Scientist: The residue that stands out on this target is a leucine near the end of a helix, with a proline right after it and a loop beyond. The protein is an ABM domain-containing protein from Sordariomycetidae, and the binder is a 94-residue helical minibinder.
Target sequence: MHVFFSLAFVFTRIIATMARSNCTDETYYSVSTLNVLPQNVAKVAEFFTRVSEETLKNEPAAQIYKWYKVAGKDQFVYIEQFASEADYRVHQNKSYVQGLYKEYLPYITEPFVFYPVDNTANRTVGGFERL
Starting binder: HELTPEEKRRIRRLEKLIKRIWKHLREKSAKAPPEDKEYFGSLALLLQQAYNLASVDGDFDAGAAKVFQVFALMRAHGDVEDQKRFERAFRRDV

A model of the two together, with the target as the first chain:
């Protein structure tokens, strides 16, 4: 076997390794909605006031943690950003998040609906935030 | 990781079943005595976990396994009719 075939094979392996490494370090974005029974909107806001306070206190990797009541609907929208997917998974396993999931059945019409953000291509995340 | 159209359809069917179970449990819990609060909370946690595994992670098998944990907990609690109803719905629709 010629030396040229050996070198080309090694070079191909190096490029593939670099590509995989880049995908694992990306900021993680989460967009979700929660449909609430009309009489329970205030109570659900209380739940998320507590969860956001605990998240702010305990999770420096939580970079954005905001929610908004949708006008004209009994619905909240959640906009979240974490330093990594691993940090997001840590958040989902926190006792104050797990505790919420055990408490909220009587207040909401269905589980959280998540809209996975596409982090893998150009022009899939954009915009600005004014400081 | 890319899901095929068939995998996406099966996940959507599992999500629909989870939402049906959720509605049933919410209505049932409203009429239940306070001592059943932990039982309904545990079912809700398992259903949210199932929904996340399917919808966020794209992992049908893990999501379905969590739904079967819901069925096992229903049976252990004595809600055998609910367990049978929704297990049949899983086989029929998912």
């Amino acid at each position: 076997m010629h030396v040229f075939f050996s070198l080309a094979f090694v070079f191909t392996r190096i490029i593939a390794t670099m590509a995989r490494s880049n995908c694992t370090d990306e900021t993680y974005y989460s967009v979700s909605t929660l449909n609430v029974l009309p009489q329970n909107v205030a109570k659900v806001a209380e739940f998320f006031t507590r969860v956001s306070e605990e998240t702010l206190k305990n999770e420096p990797a939580a970079q954005i943690y905001k929610w908004y009541k949708v006008a004209g609907k009994d619905q909240f929208v959640y906009i979240e950003q974490f330093a990594s997917e691993a940090d997001y998974r840590v958040h989902q396993n926190k006792s104050y998040v797990q505790g919420l999931y055990k408490e909220y059945l009587p207040y909401i019409t269905e589980p959280f609906v998540f809209y996975p953000v596409d982090n893998t291509a150009n022009r899939t995340v954009g915009g600005f935030e004014r400081l | 990781h890319e899901l095929t159209p068939e995998e996406k359809r099966r996940i959507r069917r599992l999500e629909k079943l989870i939402k049906r179970i959720w509605k049933h449990l919410r209505e049932k819990s409203a009429k239940a005595p306070p001592e059943d609060k932990e039982y309904f909370g545990s079912l809700a946690l398992l259903l949210q976990q199932a929904y996340n595994l399917a919808s966020v992670d794209g992992d049908f098998d893990a999501g379905a396994a969590k739904v079967f944990q819901v069925f096992a907990l229903m049976r252990a609690h004595g809600d055998v009719e609910d367990q049978k109803r929704f297990e049949r719905a899983f086989r029929r629709d998912v």
How does the starting binder meet that leucine?

Colleague: The leucine is the target's L105, followed by P106 and then the loop I108 to F112. Two binder helices cover it. From helix 1, the binder's W22, L25 and R26 all touch L105, and W22 also reaches Y104, I108, E110 and P111. From helix 2, F40 and A44 touch L105, L45 lies against Y101 and K102, and Q48 sits among Y101, Y104, P111 and F112. Farther along, N52 and V56 meet the strand residue F114. Keep in mind that the structures, and every gain, loss or tie in binding, are calculated and not measured.

Scientist: Trial 1 combines K37→M + N52→Q, both on the binder's helix 2. What happens?

Colleague: Predicted binding is about the same, so the parent sequence stays as it is. Neither K37 nor M37 holds a steady contact with the target. N52 rests against the target's F114; Q52 still does, and adds an H-bond to Q92. Glutamine is the same kind of polar side chain, only slightly longer, which may be why so little changes.

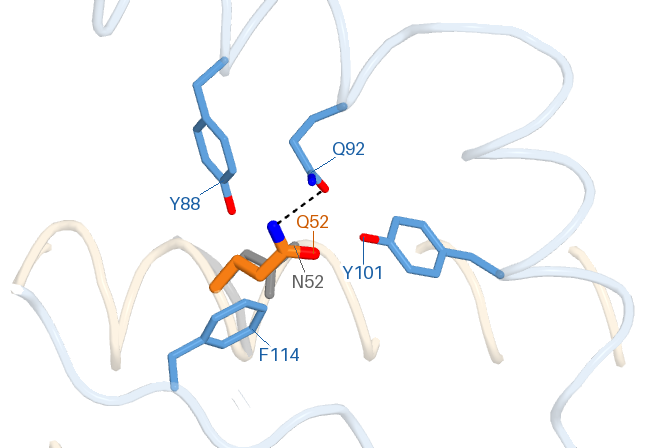
The N52→Q mutation, with the old side chain in gray, the new one in orange and the target's Y88, Q92, Y101 and F114 in blue. In every panel, a dashed line is a polar contact in that particular model; the text follows the consensus of the predictions, so the two can differ.

Scientist: Trial 2 turns to helix 1, with R26→M. Does the binder need that arginine?

Colleague: Not by this estimate: predicted binding is essentially unchanged, and R26 remains in the parent sequence. The arginine lies along the target's L37, L105 and P106 and H-bonds to the backbone of I108. M26 gives up the H-bond and L37 but keeps L105 and P106, while the binder settles a little differently. Methionine's nonpolar chain probably suits the leucine and proline well enough to offset the lost polar contact.

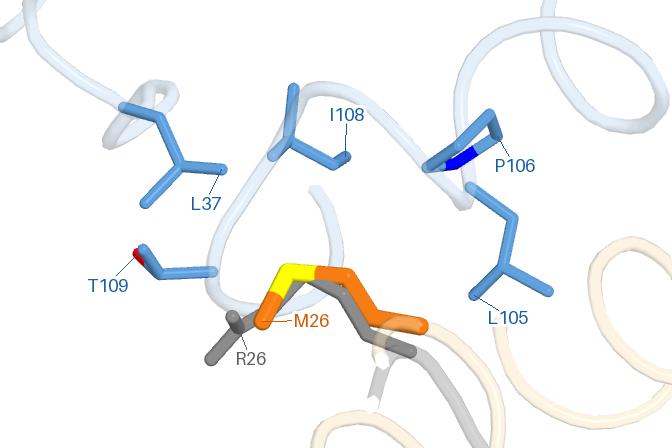
The R26→M mutation near the target's L37, L105, P106, I108 and T109.

Scientist: In trial 3, two contact residues change at once: W22→M + Q48→D. How does the pair fare?

Colleague: Predicted binding is much weaker, and the parent sequence is kept. W22 spans Y104, L105, I108, E110 and P111 on the target and H-bonds to the backbone of I108. Q48 H-bonds to Y104 and to the backbone of F112. With both replaced, the model finds no placement it can trust, so there are no new contacts to read. Losing a broad aromatic ring and adding a negative charge could each hurt, but this trial can't separate them.

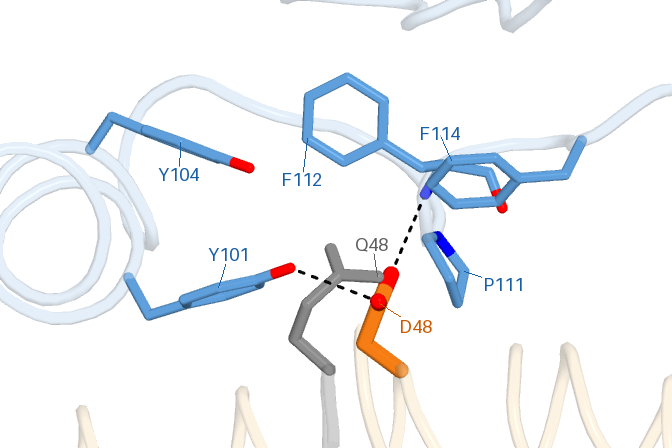
The Q48→D mutation near the target's Y101, Y104, P111, F112 and F114.

Scientist: Trial 4 also pairs two mutations, Q48→L + D57→N, both on helix 2. And this one?

Colleague: Weaker predicted binding, so neither mutation is carried forward. L48 touches the target's L7 and P111 but has lost both H-bonds of Q48. D57 forms a salt bridge with R89, though it also sits close to the like-charged E85; N57 has no steady contact. The binder shifts, and N52 comes away from F114. Leucine can't replace glutamine's polar contacts, which may be part of the cost, but the share of each mutation is unclear.

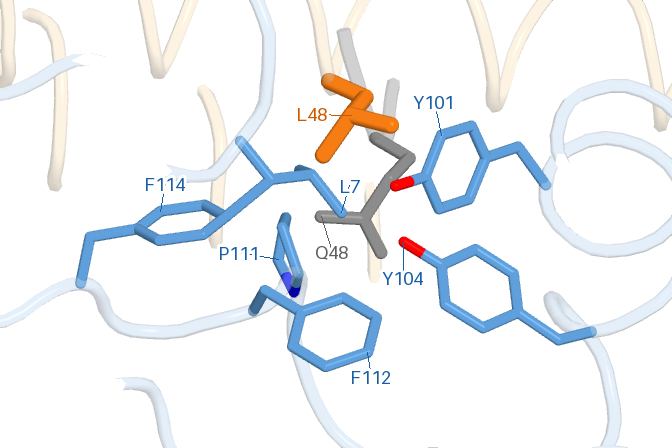
The Q48→L mutation, made alongside D57→N, near the target's L7, Y101, Y104, P111, F112 and F114.

Scientist: Trial 5 changes the helix 1 tryptophan alone: W22→K. What does lysine do there?

Colleague: It leaves predicted binding far weaker, and W22 stays. The tryptophan's contacts with L105, I108 and P111 are largely nonpolar. For K22 the model reaches no reliable arrangement, so its contacts can't be described. A charged, flexible chain is likely a poor stand-in for a large aromatic ring on this surface.

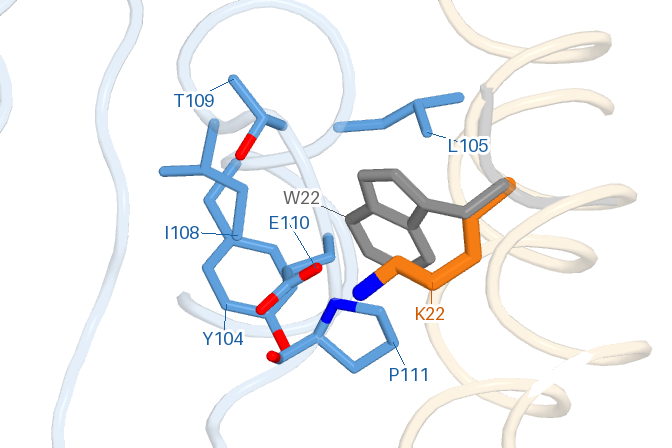
The W22→K mutation, with the variant laid onto the earlier design's pose, near the target's Y104, L105, I108, T109, E110 and P111.

Scientist: Trial 6 makes Q48→L by itself, without the change at D57. Does that clarify trial 4?

Colleague: Partly. Predicted binding is much weaker with this mutation alone, so leucine at 48 is harmful in its own right, and Q48 is retained. L48 touches only the target's Y101. The binder moves: W22 loses Y104, and L25 and F40 both lose L105. A new salt bridge between the binder's K37 and the target's E103 doesn't make up for it. The likely reason is polarity, since leucine can't form the H-bonds that glutamine does.

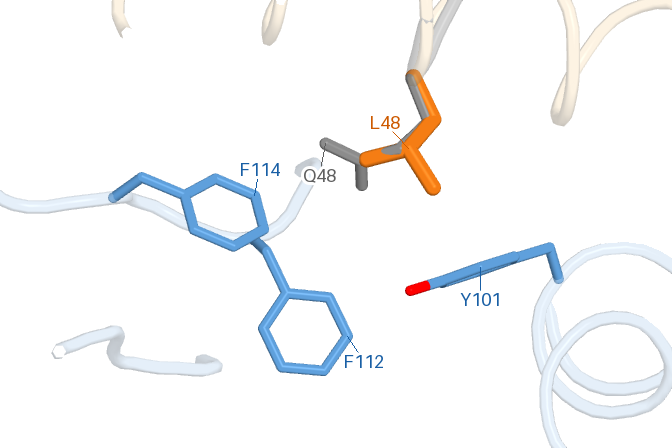
The Q48→L mutation on its own, with the old binder laid onto the new pose, near the target's Y101, F112 and F114.

Scientist: Trial 7 joins the two helices with R26→S + Q48→K. Where does that land?

Colleague: Much weaker in predicted binding; the parent sequence is unchanged. S26 H-bonds to the backbone of L105 and I108 and still touches L105, but no longer reaches L37 or P106. K48 keeps Y101 and gains an H-bond to Q92, while Y104, P111 and F112 are lost. K19 also leaves E110. Lysine's positive charge may suit this spot less than neutral glutamine, though the serine could share the blame.

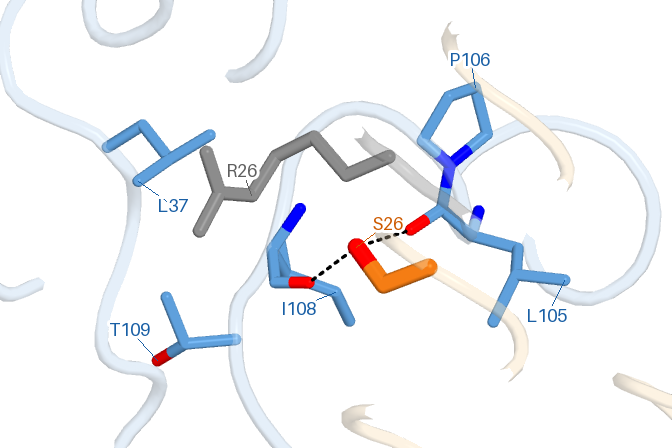
The R26→S mutation near the target's L37, L105, P106, I108 and T109.

Scientist: Trial 8 puts two larger nonpolar side chains on helix 2: G41→L + Q48→M. Is the extra contact useful?

Colleague: Predicted binding drops sharply, so both mutations are left out. G41 only grazes the target's Y101 and K102, whereas L41 sits firmly against them. M48 keeps P111 and F112 but loses Q48's H-bonds. The binder shifts, and N52 picks up H-bonds to the backbone of F112 and F114, yet W22 loses Y104, and L25 and F40 lose L105. Perhaps the added bulk and lost polarity disturb the fit around L105; which mutation matters more can't be told.

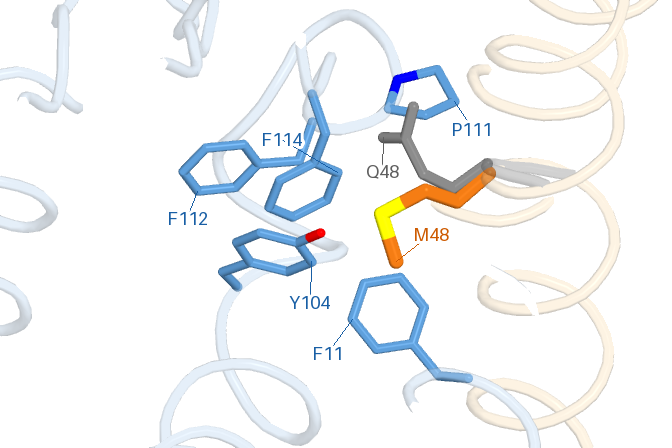
The Q48→M mutation, with the old binder laid onto the new pose, near the target's F11, Y104, P111, F112 and F114.

Scientist: In trial 9, L25→Y alters a helix 1 residue that faces L105. Does the interface tolerate it?

Colleague: It appears to: predicted binding is roughly level, and the parent sequence keeps L25. Y25 has no steady target contact, and the binder resettles. K19 loses E110, and W22 loses Y104 and its H-bond to the backbone of I108. On the other side, N52 gains H-bonds to the backbone of F112 and F114, and V56 meets Y115. These gains may balance the losses.

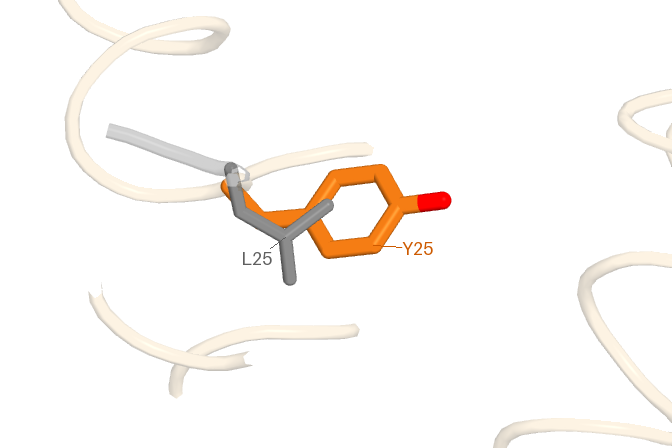
The L25→Y mutation, with the old binder laid onto the new pose; no target residue is close enough to be drawn.

Scientist: Trial 10 returns to helix 2 with Q48→R, a longer side chain that can still H-bond. Is that enough?

Colleague: No, predicted binding is far weaker, and Q48 stays. R48 H-bonds to the target's Q92 and Y101 and touches Y101 and F114. What it gives up is Y104, P111 and F112, and the binder shifts. Arginine's greater size and its charge may both work against it here, so H-bonding in general doesn't seem to be enough.

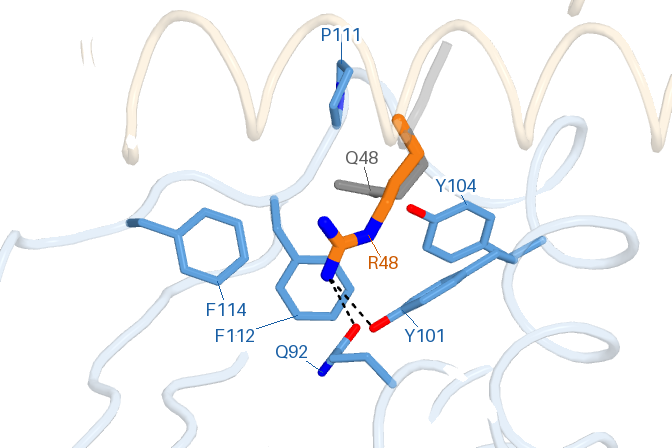
The Q48→R mutation near the target's Q92, Y101, Y104, P111, F112 and F114.

Scientist: Trial 11 enlarges a small helix 2 side chain beside L105: A44→F. Is there room?

Colleague: There seems to be, because predicted binding is stronger, and F44 enters the parent sequence. A44 touches only L105; F44 covers both L105 and P106. The binder adjusts, with R26 now meeting T109 but losing its H-bond to the backbone of I108, W22 losing Y104 and L25 losing L105. A larger aromatic surface against leucine and proline plausibly outweighs those losses.

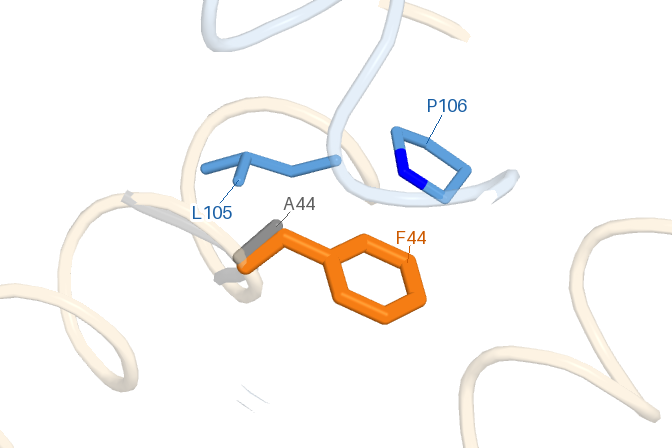
The A44→F mutation, with the old binder laid onto the new pose, near the target's L105 and P106.

Scientist: With F44 in place, trial 12 tests L45→Y, the next residue on helix 2. Does an aromatic help there too?

Colleague: It doesn't: predicted binding is weaker, and L45 remains. In the current parent sequence, L45 touches the target's F4, Y101 and K102. Y45 holds on to Y101 alone, and the binder shifts. The bulkier, more polar tyrosine probably fits this spot less well than leucine.

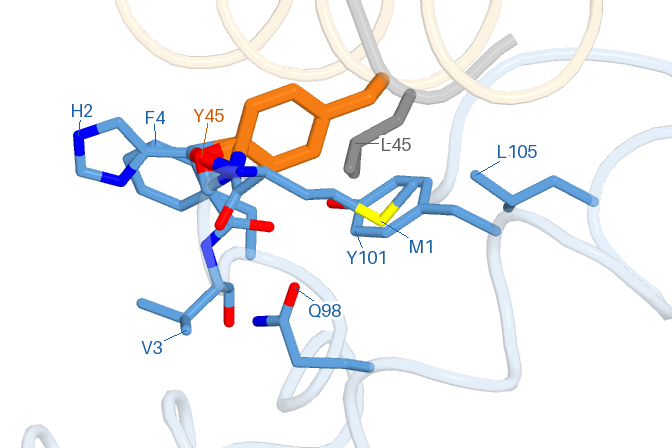
The L45→Y mutation near the target's M1, H2, V3, F4, Q98, Y101 and L105.

Scientist: Trial 13 goes larger at the position beside L105, with F44→W. Is more aromatic surface better still?

Colleague: Predicted binding is much weaker, so F44 is kept. On contacts alone this is surprising: W44 touches L100, Y101, Y104, L105, I108 and F112, more residues than F44 does. But it loses P106, the binder shifts, K19 loses E110 and R26 loses T109. Tryptophan may simply be too large here, though the contacts don't settle the matter.

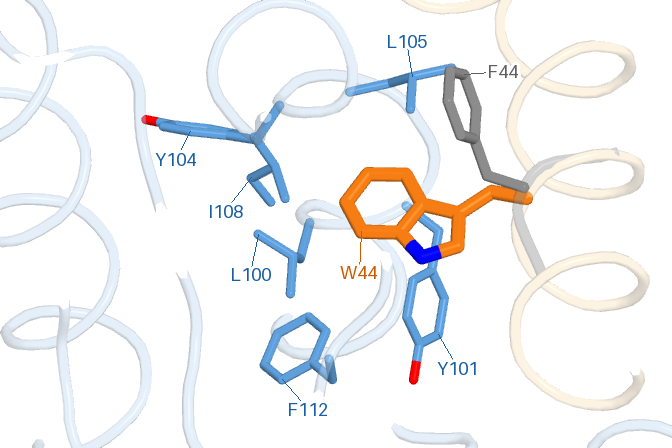
The F44→W mutation, with the old binder laid onto the new pose, near the target's L100, Y101, Y104, L105, I108 and F112.

Scientist: Trial 14 tries a nonpolar side chain without a ring, F44→I. Can that do the job?

Colleague: Apparently not. Predicted binding is far weaker, and the phenylalanine stays. I44 touches Y101 and L105 but misses P106. The binder moves, and K19's new contact with P111 doesn't compensate. Isoleucine is nonpolar too, so the smaller size and missing aromatic ring are the likelier problem.

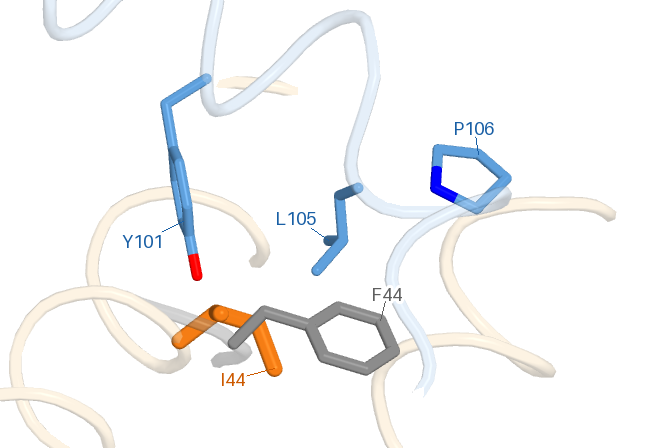
The F44→I mutation near the target's Y101, L105 and P106.

Scientist: Trial 15 removes a charge from helix 2: E38→Q. How much does the salt bridge matter?

Colleague: Little, it seems, as predicted binding is about even; E38 stays in the parent sequence. E38 pairs with the target's K102, while the neutral Q38 only brushes it. Meanwhile W22 gains an H-bond to the backbone of T109 and loses contact with I108. The charge pair may add little at this spot.

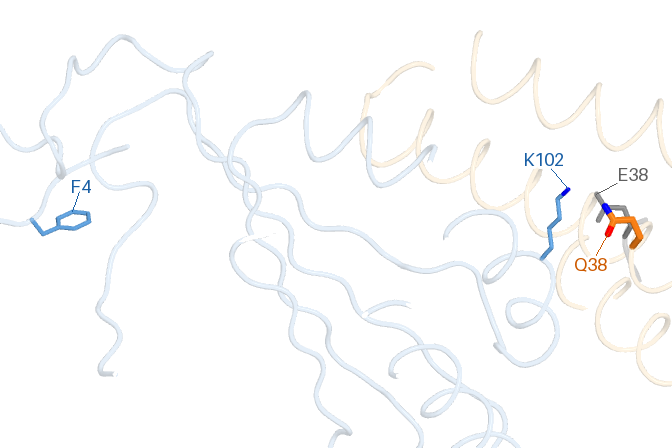
The E38→Q mutation near the target's F4 and K102.

Scientist: Trial 16 pairs S42→T on helix 2 with G63→A on helix 3. Does either reach the target?

Colleague: Hardly, yet predicted binding is stronger, and both mutations join the parent sequence. S42 and T42 alike just skim K102, and neither G63 nor A63 has a steady contact. K19 even loses its packing against E110. The contacts don't explain the gain, and the two mutations can't be credited separately.

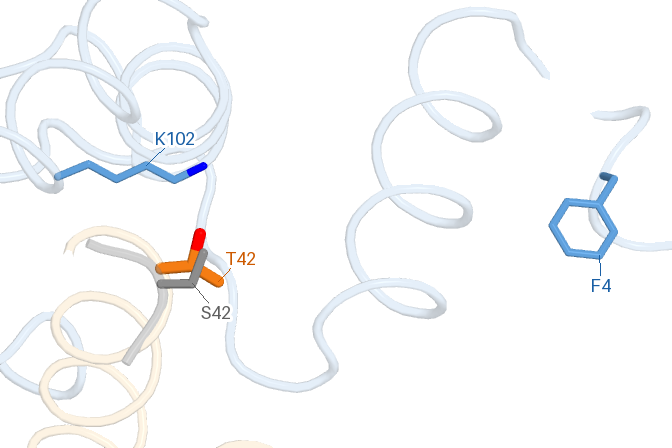
The S42→T mutation near the target's F4 and K102.

Scientist: Trial 17 combines K37→L + F44→Y. Tyrosine keeps the ring, so does it keep the benefit?

Colleague: Not in this pairing: predicted binding is much weaker, and the parent sequence holds. Y44 still touches L105 and P106, as F44 does. K37 just grazes E103, and L37 has no steady contact. The binder shifts. Tyrosine's added polarity may be unwelcome against these nonpolar residues, but K37→L came with it, so the cause stays open.

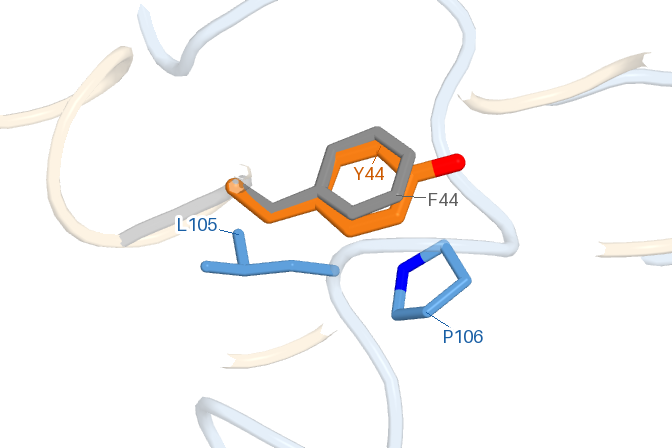
The F44→Y mutation, with the old binder laid onto the new pose, near the target's L105 and P106.

Scientist: Which sequence stands as the best overall, then?

Colleague: The parent sequence from trial 16, which carries A44→F, S42→T and G63→A. Its predicted binding is far stronger than the starting binder's, and its modelled interface is a confident one.
Best design: HELTPEEKRRIRRLEKLIKRIWKHLREKSAKAPPEDKEYFGTLFLLLQQAYNLASVDGDFDAAAAKVFQVFALMRAHGDVEDQKRFERAFRRDV

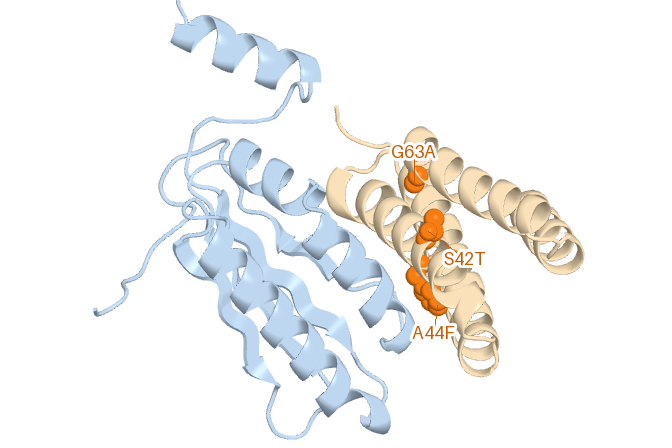
The whole final complex, with the target in pale blue, the binder in pale orange and the side chains that differ from the start as orange spheres.

Scientist: What does this target want from a binder?

Colleague: The predictions favor a nonpolar, partly aromatic center over L105 and P106, with well-chosen polar contacts at the loop. At 22, keep tryptophan, which covers L105, I108 and P111; lysine fails alone, and methionine fails alongside Q48→D. At 44, phenylalanine does better than alanine, isoleucine or tryptophan, so both size and shape seem to count; tyrosine looks poor too, but was only tried with K37→L. At 45, leucine against Y101 and K102 is favored over tyrosine.

Scientist: And Q48?

Colleague: Keep the glutamine, which in the final model touches P111 and F112 and H-bonds to the backbone of F112. Leucine and arginine each do badly alone, and lysine, methionine and aspartate do badly in pairs. So avoid charge there, and avoid trading its polarity for grease.

Scientist: Where is there freedom?

Colleague: In the starting binder, R26→M and L25→Y cost little by prediction, and so did K37→M + N52→Q together. After A44→F, so did E38→Q, which makes the salt bridge to K102 look optional. K19, Y51 and V56 also touch the target in the final model, at E110, P111 and the F114 to P116 strand, but were never varied. And S42→T + G63→A is a reminder that a predicted gain can come from residues that hardly meet the target, for reasons the contacts don't show.